# Side-chain edits in a nanobody against a metallo-beta-lactamase-like hydrolase

A tyrosine on a glutamate-rich helix marked the site on the target, a metallo-beta-lactamase-like hydrolase, where the starting nanobody laid its third complementarity-determining region (CDR3). Every structure and binding effect described here was computed rather than measured.

Target sequence: MLEYSSIGSGSSGNCHYIGCKNTKILVDAGLSGKKITTNLKDLDIDANTLKGIFITHEHSDHIKGAGILSRKFDIPIFANVKTWCAMKDKLGEIQDKNMKVFENDKTYALDDLIVRPFSTSHDSADSVGFNFYNNKQEKISIATDIGCITENIKKHLYKSKLVVLESNFDSNMLMMGSYPYALKKRVMSETGHLSNEEAAKFCVELVNQGTESILLAHLSKENNFPELAYETSKGILLQNDMIVGQDLKLDVLLRDEASDIYRL

Starting nanobody: EVQLVESGGGLVQAGGSLRLSCAASGFTVGDYFMYWYRQAPGKQRVVVASILPDGRTYYSNSVKGRFTISRDNAKNTVYLQMNSLKPEDTAVYYCARSEFRRGSSTLHWGQGTQVTVSS

Here is the predicted structure of the unmutated complex.
Amino acid sequence: MLEYSSIGSGSSGNCHYIGCKNTKILVDAGLSGKKITTNLKDLDIDANTLKGIFITHEHSDHIKGAGILSRKFDIPIFANVKTWCAMKDKLGEIQDKNMKVFENDKTYALDDLIVRPFSTSHDSADSVGFNFYNNKQEKISIATDIGCITENIKKHLYKSKLVVLESNFDSNMLMMGSYPYALKKRVMSETGHLSNEEAAKFCVELVNQGTESILLAHLSKENNFPELAYETSKGILLQNDMIVGQDLKLDVLLRDEASDIYRL
Amino acid sequence: EVQLVESGGGLVQAGGSLRLSCAASGFTVGDYFMYWYRQAPGKQRVVVASILPDGRTYYSNSVKGRFTISRDNAKNTVYLQMNSLKPEDTAVYYCARSEFRRGSSTLHWGQGTQVTVSS
């Protein structure tokens, strides 16, 4: 058994839940500790059973509640060295036993859950995505806050049964929106964010490589909305003979509510 | 209260053309993601074309270049212009409107209109 739920997704706060038979963890904790605990409880997930919080990068929308959760529930926080250096002073006091370090591209076992962080292209100290495996080698991948689809991202995400993928902005909404031109260029850059069209094109590659479920995540509040992200991917998949509901499951993760639990 | 009524189907020879219409009531077609689907005998219902509120369109490969989805907001109607018809296009054609809830879409369906392409 390997399961996923979004506790919150978007530029204002991100938190993912991963569970298997014996192990439950969070990826990021970018909401208040209270919000995360409440949303976990609504899914019948006991925060006292969490074995770790794995951090993708140090931006506030990924770490806001990590320190509070670690202190309240005695949960280890896992990050690479550069992310620790960038975020340590932002978390408050963390017990030494709960300050855990991982290296990118190495594999770690946490009881029956296998975790592999991999490098991503994002404007931060050393951003990562994650692969998660159960004992049957079924794989869930999380690749949010990415700027472009690199060969490393393809290598790590191919053959995942479920992929959580950034679909941040619609190009038309961004260009017609109120952002200064320099910020528009930064959002579209290779270290910024992935557009709905770029995400949709990559969805085609993922389905060709065995992905069964795609969850679109990290939508811009100002330059996107859920149905537009969904329908852009659905339309581009259609043009590649891939039918949502037949060839894959496609959903969008919502900003202010926990998602349903997705089980492999 | 949402209704979609398709018309314009019929029997046509291979190579011919038909224009399907989908008259909508209970909502404004220009505000929604709208579709044409088809269901061949013994097959699942599959999407052939979609049109977004901003006017972008998407097509399945089996119909791209031959079919055109469009709409007329003043008439509250969605169209499917079908050219260069083939026997494989024989199906019941359905108009559909997207209803987006909880991170995915469901569809409100019309009654369908039969298109039969003879060799």

Residues are numbered sequentially along each chain, not by an antibody scheme. All edits were made in the nanobody.

## Phe33Tyr + Ser105Gly

Phe33 in CDR1 rested against the target's Glu227, Leu228 and Glu231, and Ser105 in CDR3 against its Tyr230. The mutant was predicted to be a far looser binder than the starting design. It could not be placed reliably on the target, so neither edit could be singled out.

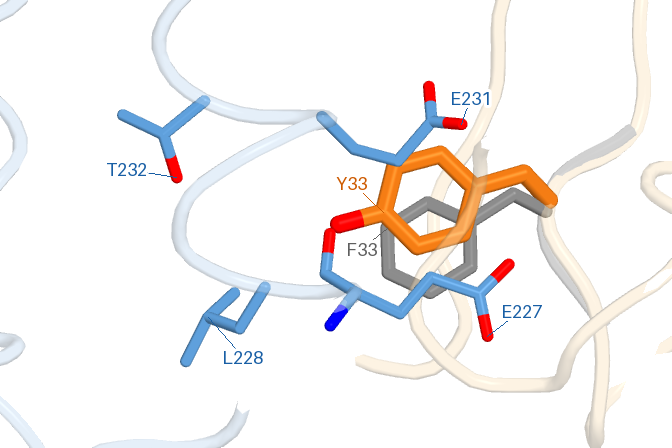
Phe33Tyr overlaid on the earlier pose, with the old side chain gray, the new one orange, and target residues Glu227, Leu228 and Glu231 blue. Each close-up shows one of several predicted models, with close polar atoms joined by dashes; the text follows the consensus of the predictions, so the two can differ.

## Leu52Met + Gly103Trp + Ser104Tyr

Leu52 in CDR2 grazed the target's Leu228. In CDR3, Gly103 shared a backbone hydrogen bond with target Val252, while Ser104 touched Tyr230 and hydrogen-bonded to Asp251. Binding was expected to be much weaker than the starting design's. No dependable pose emerged, perhaps because two adjacent bulky rings crowded the loop.

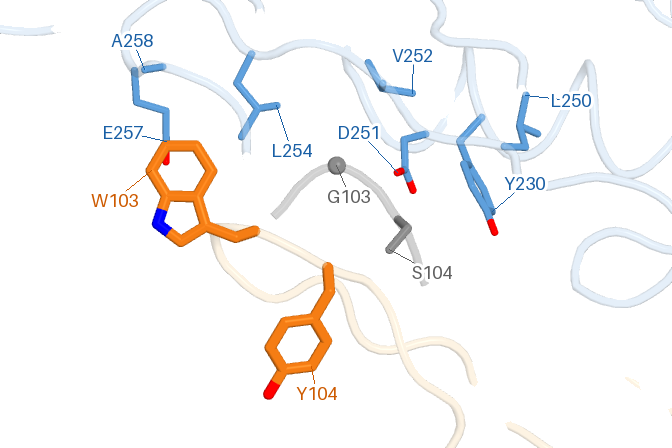
Gly103Trp + Ser104Tyr overlaid on the earlier pose, near target Tyr230, Asp251 and Val252.

## Tyr35Asp + Phe100Met + Gly103Phe

Tyr35 in CDR1 hydrogen-bonded to the target's Glu231 and Lys234. Phe100 in CDR3 lay among target Pro226, Glu227, Tyr230 and Val252, and Gly103 held the Val252 backbone. Following these edits, the modelled complex was more stable, and the mutant became the best design so far.

Asp35 formed a salt bridge with Lys234, despite the like charge of Glu231 nearby, and the nanobody's Tyr37 gained a hydrogen bond to the same lysine. Met100 kept the old ring's neighbours and added a backbone hydrogen bond to Glu227. Phe103 retained its backbone bond and reached the target loop around Leu254 and Glu257. This mutant alone could not apportion the gain.

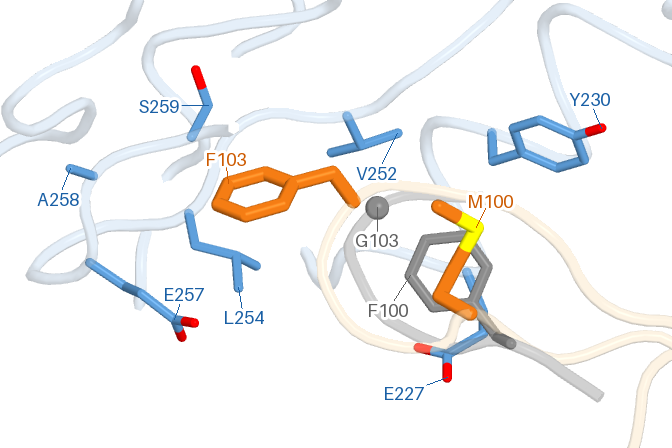
Phe100Met + Gly103Phe with target Glu227, Tyr230, Val252, Leu254 and Glu257.

## Met100Phe

This edit restored phenylalanine where Met100 had touched target Pro226, Glu227, Tyr230 and Val252. The result was a far looser predicted binder than the best design so far. The ring met the same residues, but the backbone bond to Glu227 disappeared, as did Phe103's bond to Val252 and the salt bridge from nanobody Arg102 to target Asp260. In this background, flexible methionine probably let CDR3 settle better.

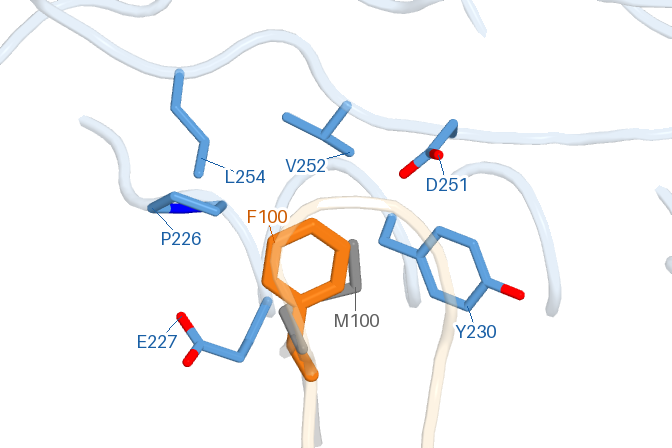
Met100Phe with target Pro226, Glu227, Tyr230 and Val252.

## Leu52Phe + Tyr58Phe

In CDR2, Leu52 scarcely reached target Leu228, while Tyr58 lay over Gly235 and Gln239. This mutant was expected to bind more strongly than the best design so far, and both edits were carried forward. Phe52 spread across the target's Leu228, Glu231 and Thr232, and Phe58 added Ile236 to its contacts. Fuller nonpolar coverage of the helix was a plausible cause, although the edits were not separated.

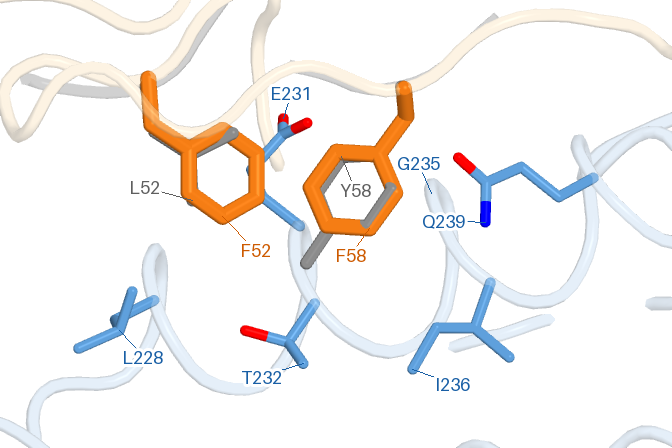
Leu52Phe + Tyr58Phe with target Leu228, Thr232, Gly235, Ile236 and Gln239.

## Phe58Gln

Phe58 covered the target's Gly235, Ile236 and Gln239. With glutamine in its place, the computed complex was far less stable than that of the best design so far, and its arrangement was uncertain. Glycine leaves a flat patch on a helix, which probably suited a ring better than a flexible polar chain.

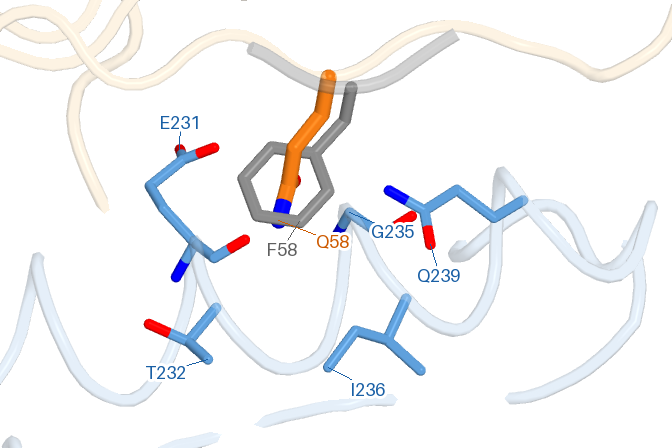
Phe58Gln with target Gly235, Ile236 and Gln239.

## Asp35Tyr

Asp35 paired with target Lys234 while sitting close to Glu231. Restoring tyrosine gave a much looser predicted binder than the best design so far. Tyr35 touched and hydrogen-bonded to Glu231 but did not engage the lysine. The salt bridge thus appeared to outweigh any repulsion between the two acids.

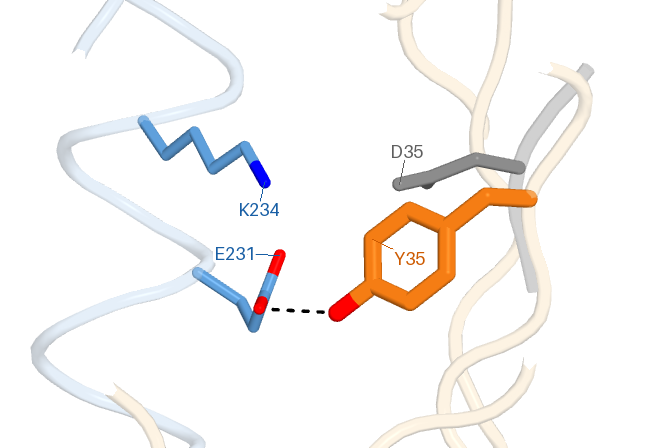
Asp35Tyr with target Glu231 and Lys234.

## Phe33Tyr + Phe52Val + Phe58Ser

These three rings lined the target, Phe33 from Phe225 to Glu231, Phe52 from Leu228 to Thr232, and Phe58 from Gly235 to Gln239. Expected binding fell far below that of the best design so far. No trustworthy pose was found. Removing two rings probably cost much of the packing, though the hydroxyl at position 33 may also have mattered.

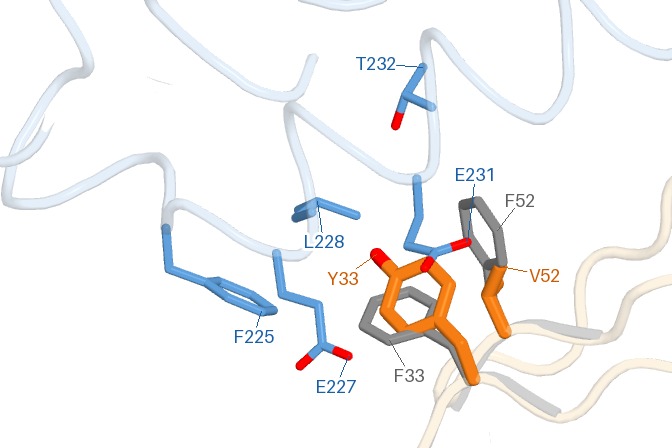
Phe33Tyr + Phe52Val overlaid on the earlier pose, near target Phe225, Leu228 and Thr232.

## Arg56His

Arg56 in CDR2 formed salt bridges with the target's Asp170 and Glu197. After this edit, the modelled complex was much less stable than that of the best design so far and had no well-defined geometry. Histidine, shorter and mostly uncharged, presumably could not bridge the two acids.

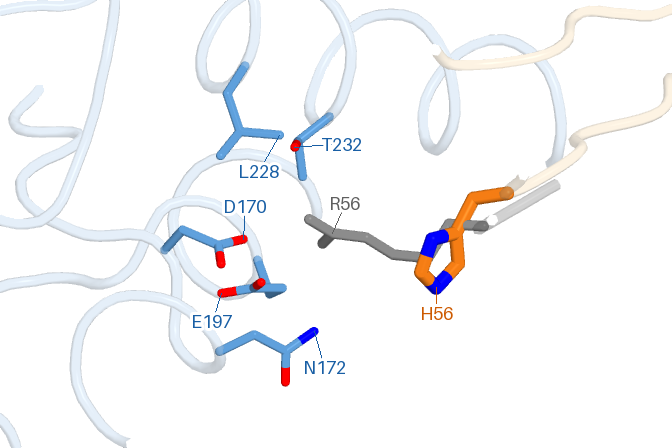
Arg56His with target Asp170, Asn172 and Glu197.

## Phe103Gly

In the best design so far, Phe103 no longer held any consistent contact with the target. Returning it to glycine produced a tighter predicted binder, and the edit was kept. Gly103 recovered the backbone hydrogen bond with target Val252, suggesting that main-chain freedom mattered more here than side-chain surface.

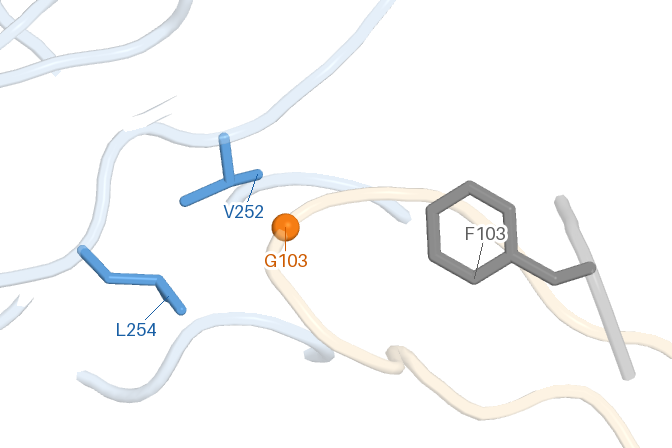
Phe103Gly near target Val252 and Leu254, with the old binder overlaid on the new pose.

## Phe33Asn + Met100Ile + Arg102Lys

Phe33 contacted target Phe225, Glu227, Leu228 and Glu231, Met100 reached Tyr230 and Val252, and Arg102 paired with Asp260. Binding was expected to be far weaker than for the best design so far. Asn33 only brushed Phe225 and Glu227, Ile100 traded Tyr230 and Val252 for Leu254, and Lys102 lay against Ala258 and Ser259 without a salt bridge. Any of these losses could have contributed.

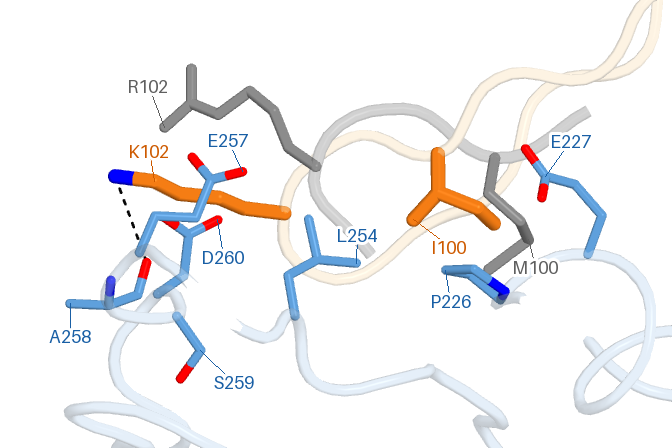
Met100Ile + Arg102Lys with target Glu227, Leu254, Ser259 and Asp260.

## Phe33Tyr + Asp35Tyr

Phe33 sat against the target between Phe225 and Glu231, and Asp35 paired with Lys234. With tyrosine at both positions, the computed complex was far less stable than that of the best design so far. Its contacts could not be assigned, but Asp35Tyr had already been costly alone and may have sufficed.

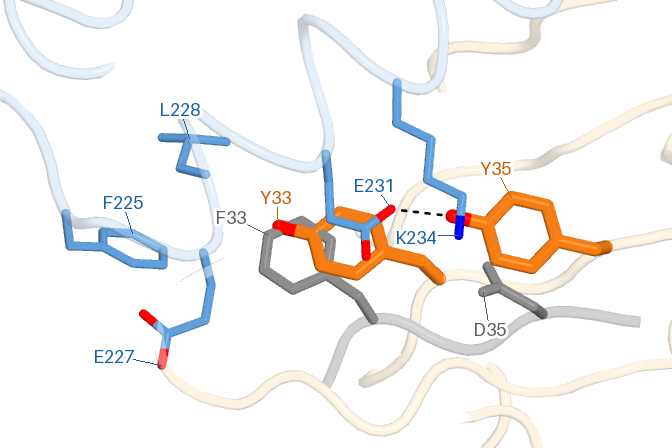
Phe33Tyr + Asp35Tyr with target Phe225, Glu231 and Lys234.

## Phe58Ile + Met100Asp

Phe58 lay on target Gly235 and Gln239, and Met100 among Pro226, Glu227, Tyr230 and Val252. The mutant was predicted to bind far more loosely than the best design so far, and no reliable placement was obtained. Branched isoleucine may have fitted the flat patch poorly, or aspartate may have been unwelcome among nonpolar groups and beside Glu227.

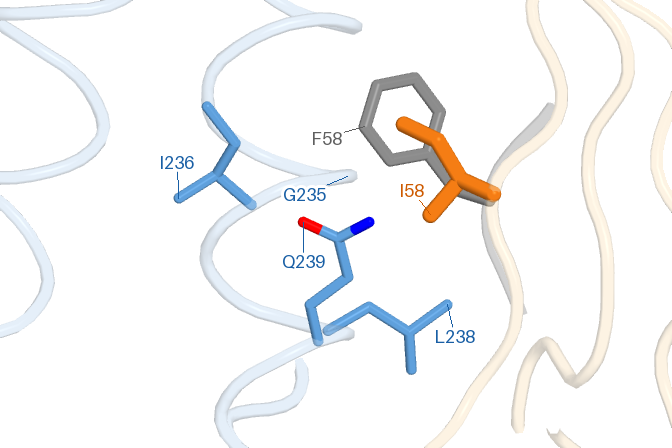
Phe58Ile with target Gly235, Ile236 and Gln239.

## Ser104Gly + Ser105Thr

Ser104 hydrogen-bonded to target Asp251, and Ser105 touched Tyr230. Weaker binding was expected than for the best design so far. Thr105 kept its contact, but Gly104 hardly reached Asp251. Met100 and Gly103 also lost their backbone bonds to the target, suggesting that one or both serines helped position CDR3.

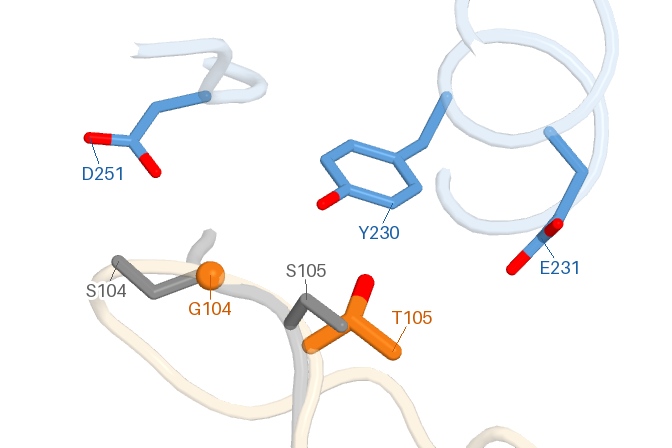
Ser104Gly + Ser105Thr with target Tyr230, Glu231 and Asp251.

## Phe33Tyr + Phe58Tyr + Met100Phe

Phe33 touched target Phe225, Glu227, Leu228 and Glu231, Phe58 covered Gly235 and Gln239, and Met100 lay by Tyr230 with its backbone bonded to Glu227. Following these edits, the modelled complex was about as stable as that of the best design so far, which was retained.

Tyr33 lost Phe225 and Leu228, Tyr58 added Ile236, and Phe100 lost the backbone bond. New backbone hydrogen bonds from framework Arg45 and Asn61 to target Gln246 and Asp241 may have compensated. The contacts did not fully explain why Met100Phe was tolerated here but not earlier.

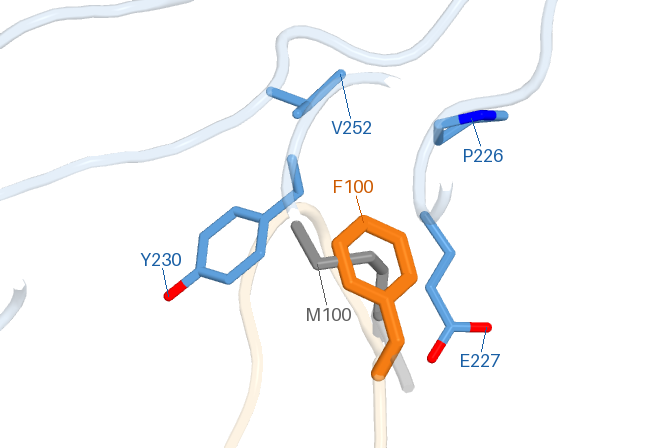
Met100Phe beside target Pro226, Glu227, Tyr230 and Val252.

## Tyr35Asp + Leu52Phe + Tyr58Phe + Phe100Met

The best design overall carried these four edits and was predicted to bind far more tightly than the starting nanobody, with a confidently modelled interface.

Final sequence: EVQLVESGGGLVQAGGSLRLSCAASGFTVGDYFMDWYRQAPGKQRVVVASIFPDGRTFYSNSVKGRFTISRDNAKNTVYLQMNSLKPEDTAVYYCARSEMRRGSSTLHWGQGTQVTVSS

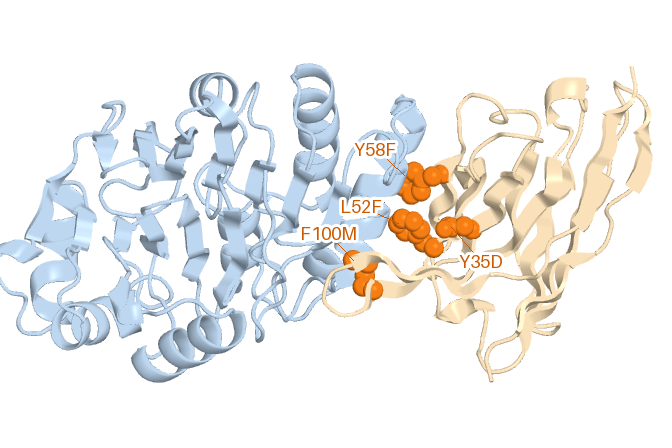
The final complex, with the target pale blue, the nanobody pale orange, and side chains that differ from the start as orange spheres.

The predictions favored a binder that covered the target's helix with aromatic rings at positions 33, 52 and 58. The best design had phenylalanine at all three, although tyrosine at 33 and 58 was tolerated in one combination. They also favored complementary charges: Asp35 for target Lys234, Arg56 for Asp170 and Glu197, and, on less direct evidence, Arg102 for Asp260. In CDR3, they preferred flexible methionine at 100, though this depended on context, glycine at 103 for backbone pairing with target Val252, and serines at 104 and 105.

The predictions argued against replacing the rings with smaller side chains or giving up salt bridges. Bulk in CDR3 was also disfavored where it cost the backbone bond to Val252.